# Side-chain preferences at a nanobody interface with ChpC

## The starting design and its position on the target

The starting design was a 120-residue nanobody (VHH) modelled against ChpC. Residues are numbered sequentially along each chain, not by an antibody scheme.

ChpC sequence: MNQAVIEQDGMSRNTPANPTPDSLTGLLLPLSDRTLLLPNVAVAELIAYRNPQVAAGLPQWYLGQVAWRDLRLPLLSFEAASSGEQQPVLGSSARVVVINALGGRPHVKFLALLVQGIPRSVRLDANLAGTAAPLVALELAAVDIGGETARIPDLAGLEEKLADAGLI

Starting nanobody: QVQLVESGGALVQPGGSLRLSCAASGRAVSSLNIRWYRQAPGKEREWVAYIPAEPIPALYEDSVKGRFTISRDDARNTVYLQMNSLKPEDTAVYYCAARRIGSRSGKDYWGQGTQVTVSS

Backbone model:
């Protein structure tokens, strides 16, 4: 039922109802210290973790570059970018999620995020509950979904952080 | 700079309705992440509603779900909070807050607040 194949992993997967547009399906991305909620349309692909190409002198949240299709993408740690702290310890279930970039830069169409497991699909509907949890950097909202709290990330803000560092 | 001005607060009876407005200036509301909060005297400020720019449904705190509706009017650069079936526990100063989408600072901009009082 999960599938790492590009066309299957655009993903949503296997919702049993006639699929509404992908804007009604969300993905819960497990990070090391929190869970992110993204609309499915924000995610281009889930791929296996492979060690990125690294360079010295880069911010802790910039993990290096990974090859994807004919591109090299920045691989980022959202939680390190949000907290300003160390890169997370890699778990045995680490994956990479390729996301559509939102900044409108013609040469930057995708970014990559390190995640610590396989994203789970969830339905986004009018019953989605917000929560009063305090928001930190790069977070836009906190929601209760599936018995857990998830954070809606500011991915445009993450892209601006890359641009400010001269990395895109 | 973003400026926010709330309006529409009033005294109403239980069961009544109000519509609050959050008029933004300085940036288009479509580039802002606008949220409603409320604060009763002596209590912590609590989140009420959020309208995302993303294709995610509007979000509501559990106690207002089904009674309150948040909406956005891009032409008027305004976000609304329609409040129906009002209860005395909805009495509070209501604030809108904005965070610029894509802002590296993470700064929140706050309005001055508008008083809602639900009393018989």
């Amino acid at each position: 039922m999960n599938q790492a194949v590009i066309e299957q992993d655009g993903m949503s997967r296997n919702t049993p109802a006639n699929p509404t547009p992908d804007s009604l399906t969300g993905l819960l991305l497990p990070l090391s210290d929190r869970t992110l909620l993204l609309p499915n349309v924000a995610v281009a692909e889930l791929i296996a973790y492979r060690n990125p190409q690294v360079a010295a002198g880069l911010p802790q949240w910039y993990l290096g570059q990974v090859a994807w299709r004919d591109l090299r993408l920045p691989l980022l740690s959202f939680e390190a970018a949000s907290s300003g702290e160390q890169q997370p310890v890699l778990g045995s279930s680490a994956r990479v999620v390729v996301i559509n970039a939102l900044g409108g830069r013609p040469h930057v169409k995708f970014l990559a995020l390190l995640v610590q497991g396989i994203p789970r699909s969830v339905r986004l509907d009018a019953n989605l509950a917000g929560t009063a949890a305090p928001l930190v950097a790069l977070e836009l909202a906190a929601v209760d979904i599936g018995g857990e709290t998830a954070r809606i990330p500011d991915l445009a803000g993450l892209e601006e952080k890359l641009a400010d560092a001269g990395l895109i | 700079q973003v400026q926010l001005v709330e309006s529409g607060g009033a005294l109403v009876q239980p069961g009544g309705s109000l519509r609050l407005s959050c008029a933004a200036s300085g940036r288009a509301v479509s580039s802002l992440n606008i949220r409603w909060y409320r604060q009763a005297p002596g209590k912590e400020r609590e989140w009420v509603a959020y309208i995302p720019a993303e294709p995610i449904p509007a979000l509501y705190e559990d106690s207002v779900k089904g009674r309150f509706t948040i909406s956005r009017d891009d032409a008027r650069n305004t976000v609304y909070l329609q409040m129906n079936s009002l209860k005395p526990e909805d009495t509070a100063v209501y604030y809108c807050a904005a965070r610029r989408i894509g802002s590296r600072s993470g700064k929140d901009y706050w309005g001055q607040g508008t008083q809602v009082t639900v009393s018989s």

All structures and effects described here came from a structure prediction model, not from measurement, and real binding may differ.

The nanobody lay across strands and loops of ChpC and reached a neighbouring helix. Its CDR2 covered a largely hydrophobic patch, with P55 and I56 against target P39, L59 against target L128, G130 and V143, and Y50 against target A141. From the framework, W47 rested on the target loop from G130 to A132, and K65 hydrogen-bonded to the backbone of target N127 and L128. In CDR1, N33 met target L140. CDR3 made mostly polar contacts: R99 hydrogen-bonded to the backbone of target V136 and E139, the G102 backbone bonded to target D154, and R104 formed a salt bridge with target D164.

Each mutant was made from, and compared with, the best design up to that point, called the reference. Edits always name nanobody residues.

## The hydrophobic patch and target L140

The CDR2 mutant I56Y+L59G was predicted to bind far more tightly than the starting design. Y56 kept the isoleucine's contacts with target P39 and I152, extended to L37 and L38, and hydrogen-bonded to the L37 backbone. Tyrosine suits such a site because its ring can cover nonpolar side chains while its hydroxyl reaches exposed backbone. G59 only grazed target N127 and L128, although binder Y50 and P57 picked up contacts with target V143 and L128, respectively, which the leucine had covered. The pair did not separate the two effects, and both edits entered the reference.

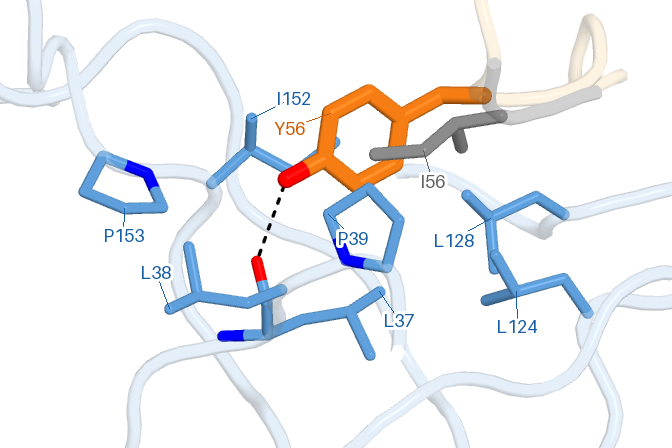
The I56Y edit beside target L37, L38, P39 and I152, with the old side chain in gray, the new one in orange and target residues in blue. Each close-up shows one of several predicted models, with close polar atoms joined by dashes; the discussion ignores those that don't recur across predictions.

N33I, in CDR1, was expected to make little difference. Asparagine and isoleucine both leaned against target L140, so a more hydrophobic side chain of similar size apparently added nothing. The reference kept N33.

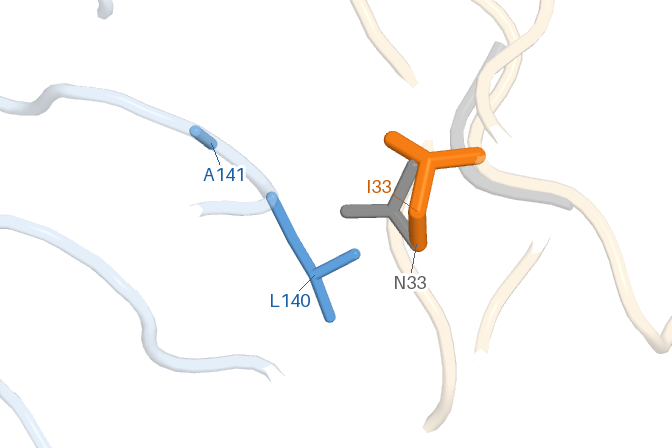
The N33I edit beside target L140 and A141.

## Contacts along CDR3 and CDR2

G102P was computed to be strongly unfavorable and was not kept. The glycine backbone had hydrogen-bonded to target D154, whereas proline lost that bond and lay against A156 and E160 in the target helix. Binder R99 also lost contact with target L140. Proline has no amide hydrogen to donate and restricts the backbone, either of which could have outweighed its new contacts.

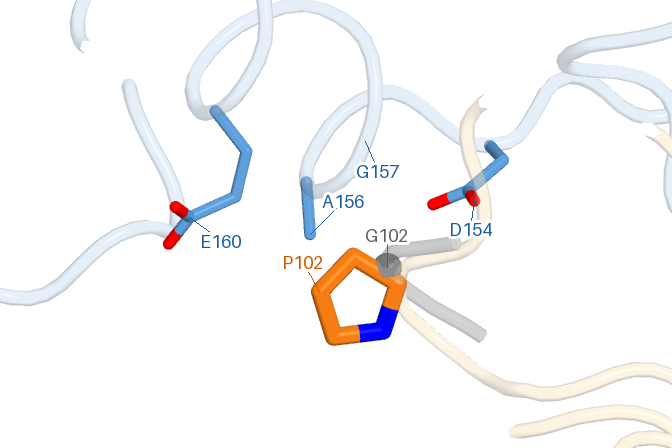
The G102P edit with target D154, A156, G157 and E160.

By the model, P55G made the nanobody much less likely to bind. P55 had rested against target P39, but the mutant could not be placed reliably, so its contacts were unknown. Glycine removes the nonpolar ring and frees the backbone, which may have loosened CDR2 next to Y56. The proline stayed.

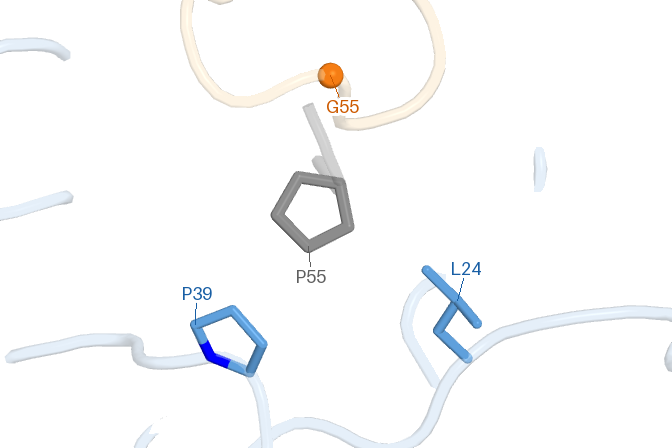
The P55G edit, laid onto the reference pose, near target L24 and P39.

The CDR3 pair R99Y+G106Y was expected to hurt greatly and was set aside. R99 had lain along target L135 and L140 while bonding to the backbone of V136 and E139, and binder G106 had only brushed target A137. The model found no dependable arrangement for the mutant. Tyrosine cannot reproduce the spread of hydrogen-bond donors on arginine, and a ring at position 106 might crowd the loop, but neither edit could be blamed alone.

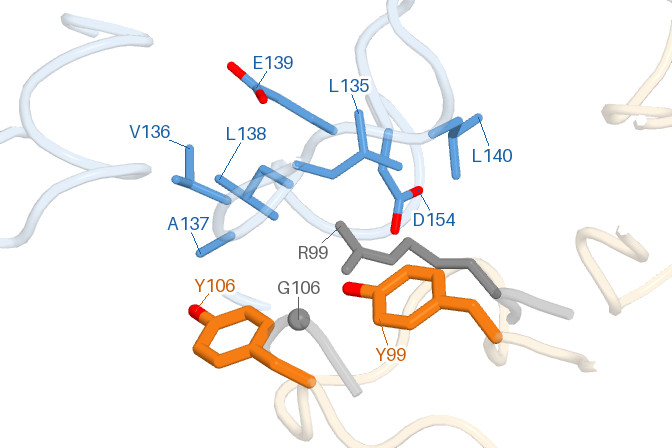
The R99Y+G106Y edits with target L135 to L140 and D154.

Y50K+S105N was predicted to bind much more weakly. In the reference, Y50 covered target A141 and V143, while S105 made only glancing contact with target A137. The mutant's position on ChpC was uncertain. A charged lysine would plausibly suit that nonpolar strand surface poorly, although the asparagine may also have contributed. Neither edit was retained.

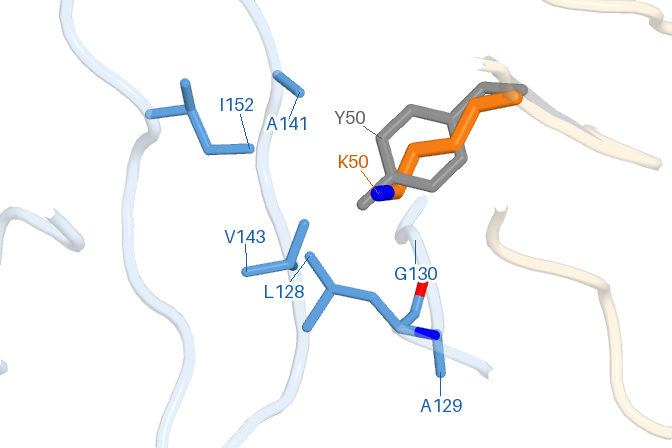
The Y50K edit, superimposed on the reference pose, near target L128, A141, V143 and I152.

R99K was computed to be highly unfavorable, leaving the reference unchanged. Lysine still touched target L135, but lost the contact with L140 and the hydrogen bonds to the V136 and E139 backbone. A bond from the backbone of binder S103 to target D154 also disappeared. Since the positive charge was conserved, the result suggested that this target loop favored the reach and hydrogen-bonding geometry of arginine's flat guanidinium group.

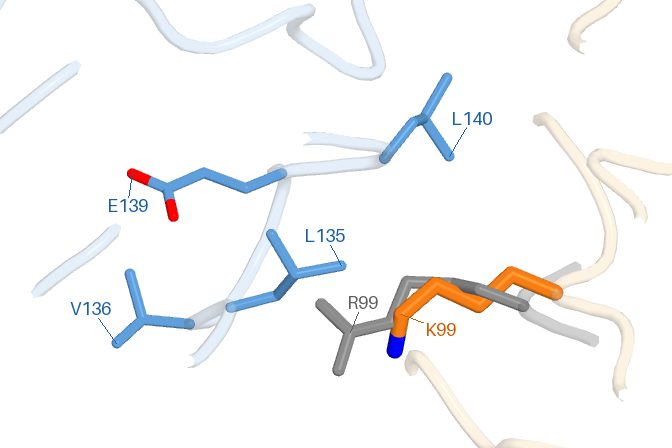
The R99K edit with target L135, V136, E139 and L140.

## CDR2 near target L128 and V143

P52G+G59L was expected to help, and it became the reference. Leucine, back at position 59, nestled against target L128, G130 and V143, where glycine had offered almost no surface. In exchange, binder Y50 left target V143, binder P57 left target A126, and binder A58 lost a backbone hydrogen bond with target L128. Position 52 had no persistent target contact as either residue. The gain could have come from better hydrophobic filling, from a freer CDR2 backbone, or from both.

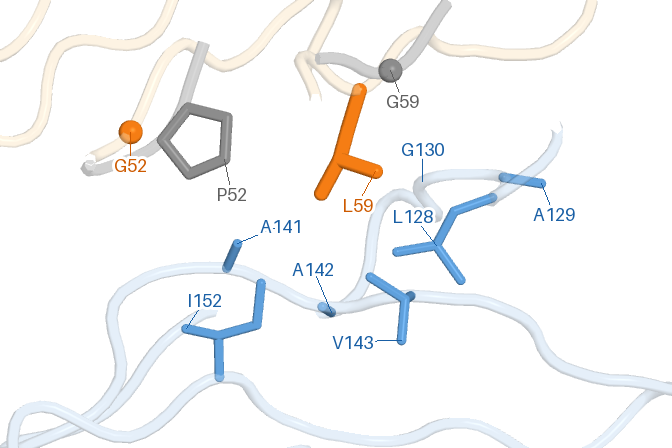
The P52G+G59L edits with target L128, G130, V143 and neighbouring residues.

With L59I+S105I, the model rated binding far less likely. I59 still met target L128 and V143 but touched A129 in place of G130, and binder I105 lost the serine's faint contact with target A137. Contacts of binder R35 with target L135 and of binder W47 with target T131 were also lost. Isoleucine branches closer to the backbone than leucine and may have shifted the fit, though the edits were not tested separately. Both were dropped.

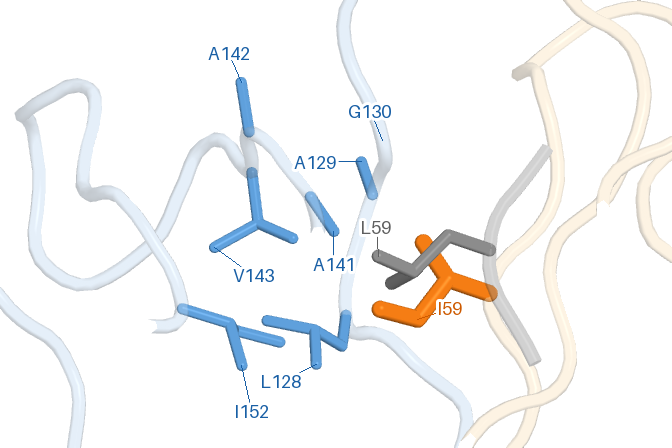
The L59I edit with target L128, A129, G130 and V143.

Much weaker binding was predicted for Y56T+L59M, which was not carried forward. The edits replaced the tyrosine that spanned target L37, P39 and I152 and the leucine that met target L128, G130 and V143, and no trustworthy complex emerged. Threonine is probably too short to stand in for tyrosine, and methionine is more flexible than leucine, but their shares of the loss were unresolved.

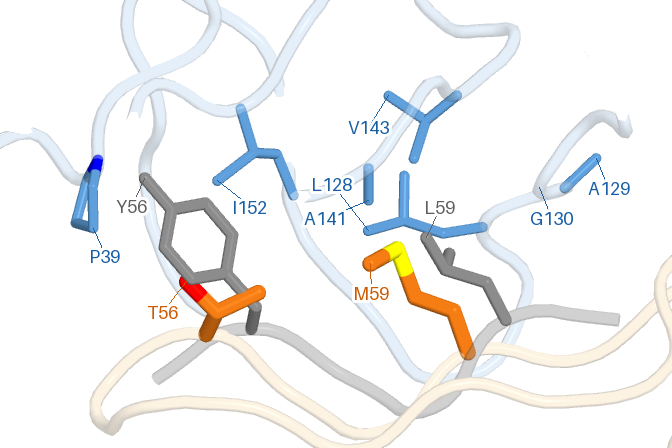
The Y56T+L59M edits with target P39, L128, G130, V143 and I152.

## The target loop at V136 and the strand at P39

R99K, now made on the reference containing G52 and L59, was expected to hurt. The arginine's hydrogen bonds to the backbone of target V136 and E139 gave way to marginal contact with E139 and L140. Binder N33 also lost its bond to the target L140 backbone, and binder R35 and P55 lost contact with target L135 and L24, respectively. Lysine had thus fallen short in both backgrounds, supporting the inference that charge alone was insufficient. R99 was retained.

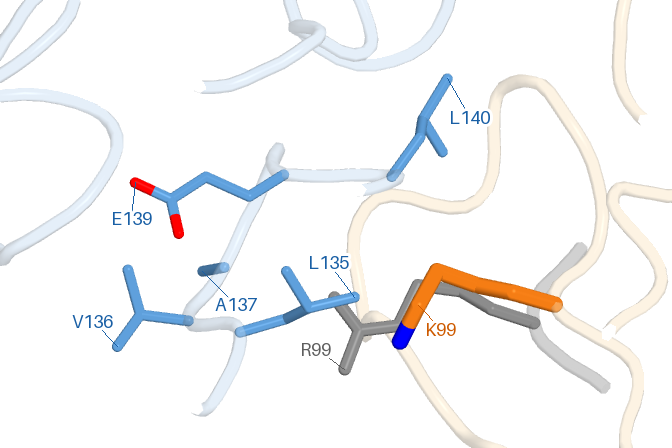
The R99K edit beside target L135, V136, A137, E139 and L140.

P55S was computed to be very unfavorable and was discarded. Proline had touched target L24 and P39, while serine reached only P39. Binder R99 gained contact with target L140, but binder N33 lost its hydrogen bond to that residue and binder P57 parted from target D125. Together with P55G, this suggested that the rigid, nonpolar ring both covered the target and held CDR2 in shape.

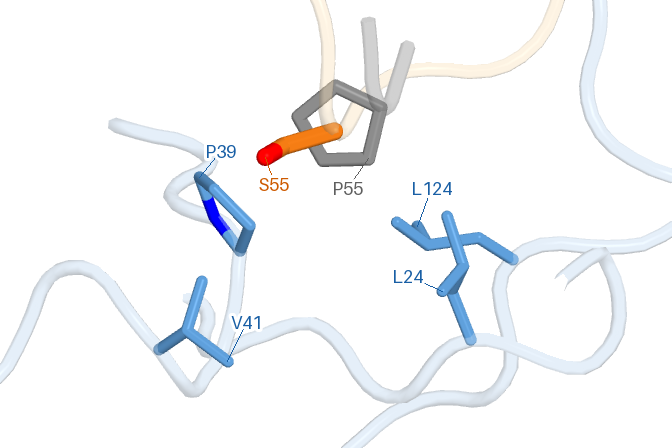
The P55S edit with target L24, P39, V41 and L124.

## CDR3 at the target helix

R104S was predicted to bind more tightly and was taken into the reference. Arginine had stretched along target E160, K161 and D164, forming a salt bridge with D164, whereas serine touched only K161. The contacts did not explain the gain. Exposed salt bridges often contribute little, and this one may not have repaid the cost of immobilizing a long, positive side chain beside target K161.

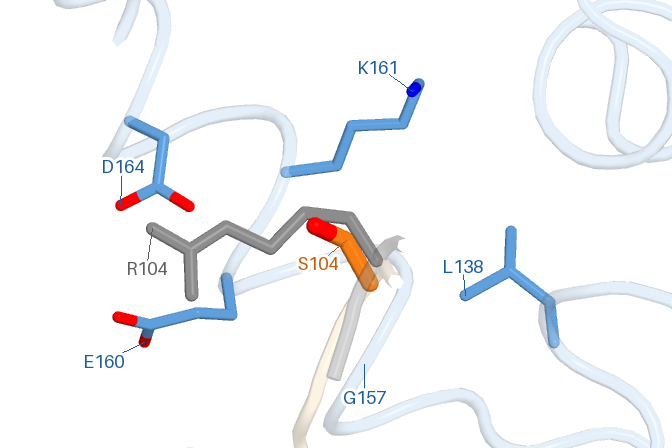
The R104S edit with target G157, E160, K161 and D164.

## Positions in CDR2 and CDR1

Y56I left the nanobody less likely to bind, by the model, so Y56 remained. Isoleucine kept the contact with target I152 but lost those with L37 and P39, along with the hydrogen bond to the L37 backbone. This mutant isolated position 56 and supported the view that tyrosine's reach and hydroxyl had contributed to the earlier gain from I56Y+L59G.

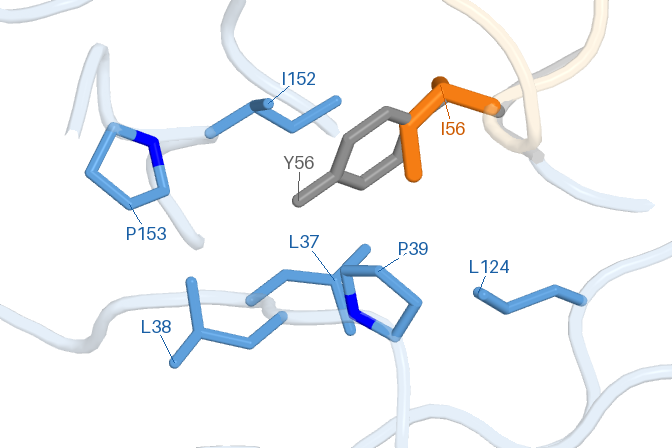
The Y56I edit with target L37, L38, P39 and I152.

A58P was expected to hurt severely and was not adopted. Neither residue made lasting contact with ChpC, so the contacts offered no explanation. A proline directly after binder P57 may have forced an unsuitable backbone shape between Y56 and L59.

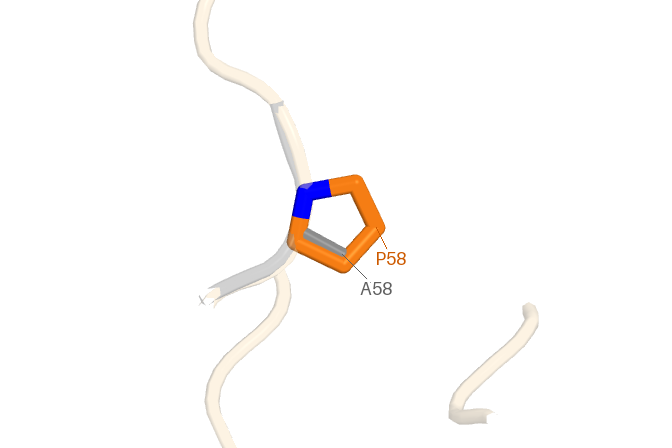
The A58P edit, with no target residue close enough to be drawn.

N33A was computed to be favorable and was kept. Alanine still lay against target L140, although it gave up the asparagine's hydrogen bond to that residue's backbone. Binder Y50 and R99 gained contact with target L140, and binder K65 gained a bond to the target N127 backbone. Because isoleucine had made little difference in an earlier background, small size seemed a better explanation than hydrophobicity: alanine may have let its neighbours close around the target leucine.

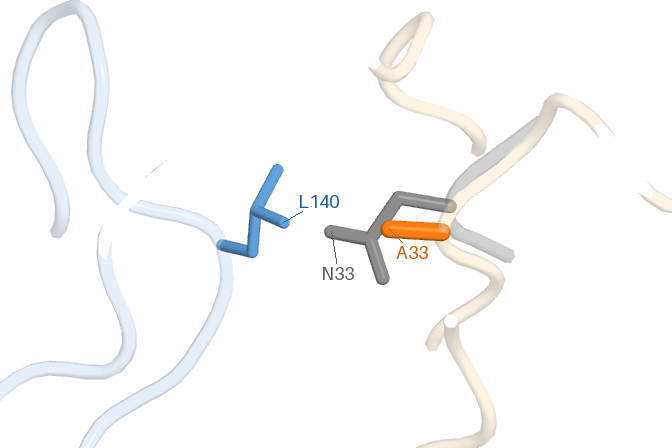
The N33A edit beside target L140.

## The interface as a whole

The best design carried N33A+P52G+I56Y+R104S relative to the start. It was predicted to bind far more tightly than the starting design, and its interface was modelled with confidence.

Final nanobody: QVQLVESGGALVQPGGSLRLSCAASGRAVSSLAIRWYRQAPGKEREWVAYIGAEPYPALYEDSVKGRFTISRDDARNTVYLQMNSLKPEDTAVYYCAARRIGSSSGKDYWGQGTQVTVSS

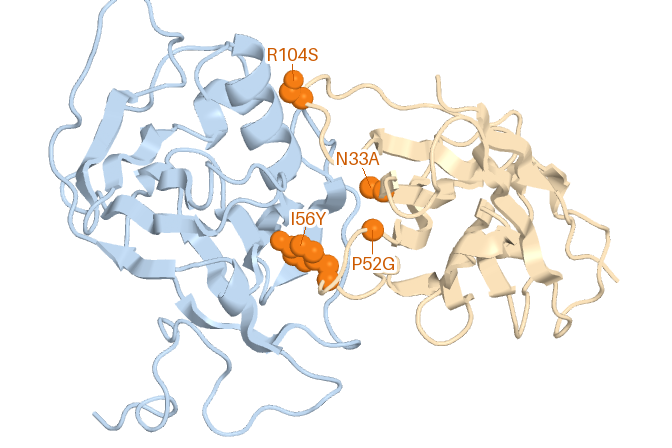
The whole final complex, with ChpC in pale blue, the nanobody in pale orange and the side chains that differ from the start as orange spheres.

The predictions favored a binder whose CDR2 covered the nonpolar strands of ChpC, with proline at 55 against target L24 and P39, and tyrosine at 56 spanning target L37, P39 and I152 while bonding to the L37 backbone. Tyrosine at 50, glycine at 52 and leucine at 59 belonged to the preferred arrangement, although they were tested only in paired edits. In CDR3, the model favored arginine at 99 for the backbone of target V136 and E139, and glycine over proline at 102, where the binder backbone bonded to target D154. Small residues were preferred at 33, with alanine beside target L140, and at 104, with serine beside target K161. Framework W47 and K65 contacted the target loop from A126 to A132 but were never varied.

The predictions argued against proline at binder positions 58 or 102, glycine or serine at 55, a shorter side chain at 56, and lysine at 99. They did not reward every polar contact: the salt bridge from R104 and the hydrogen bond from N33 were dispensable, whereas every mutant that replaced Y56 or R99 was expected to bind more weakly.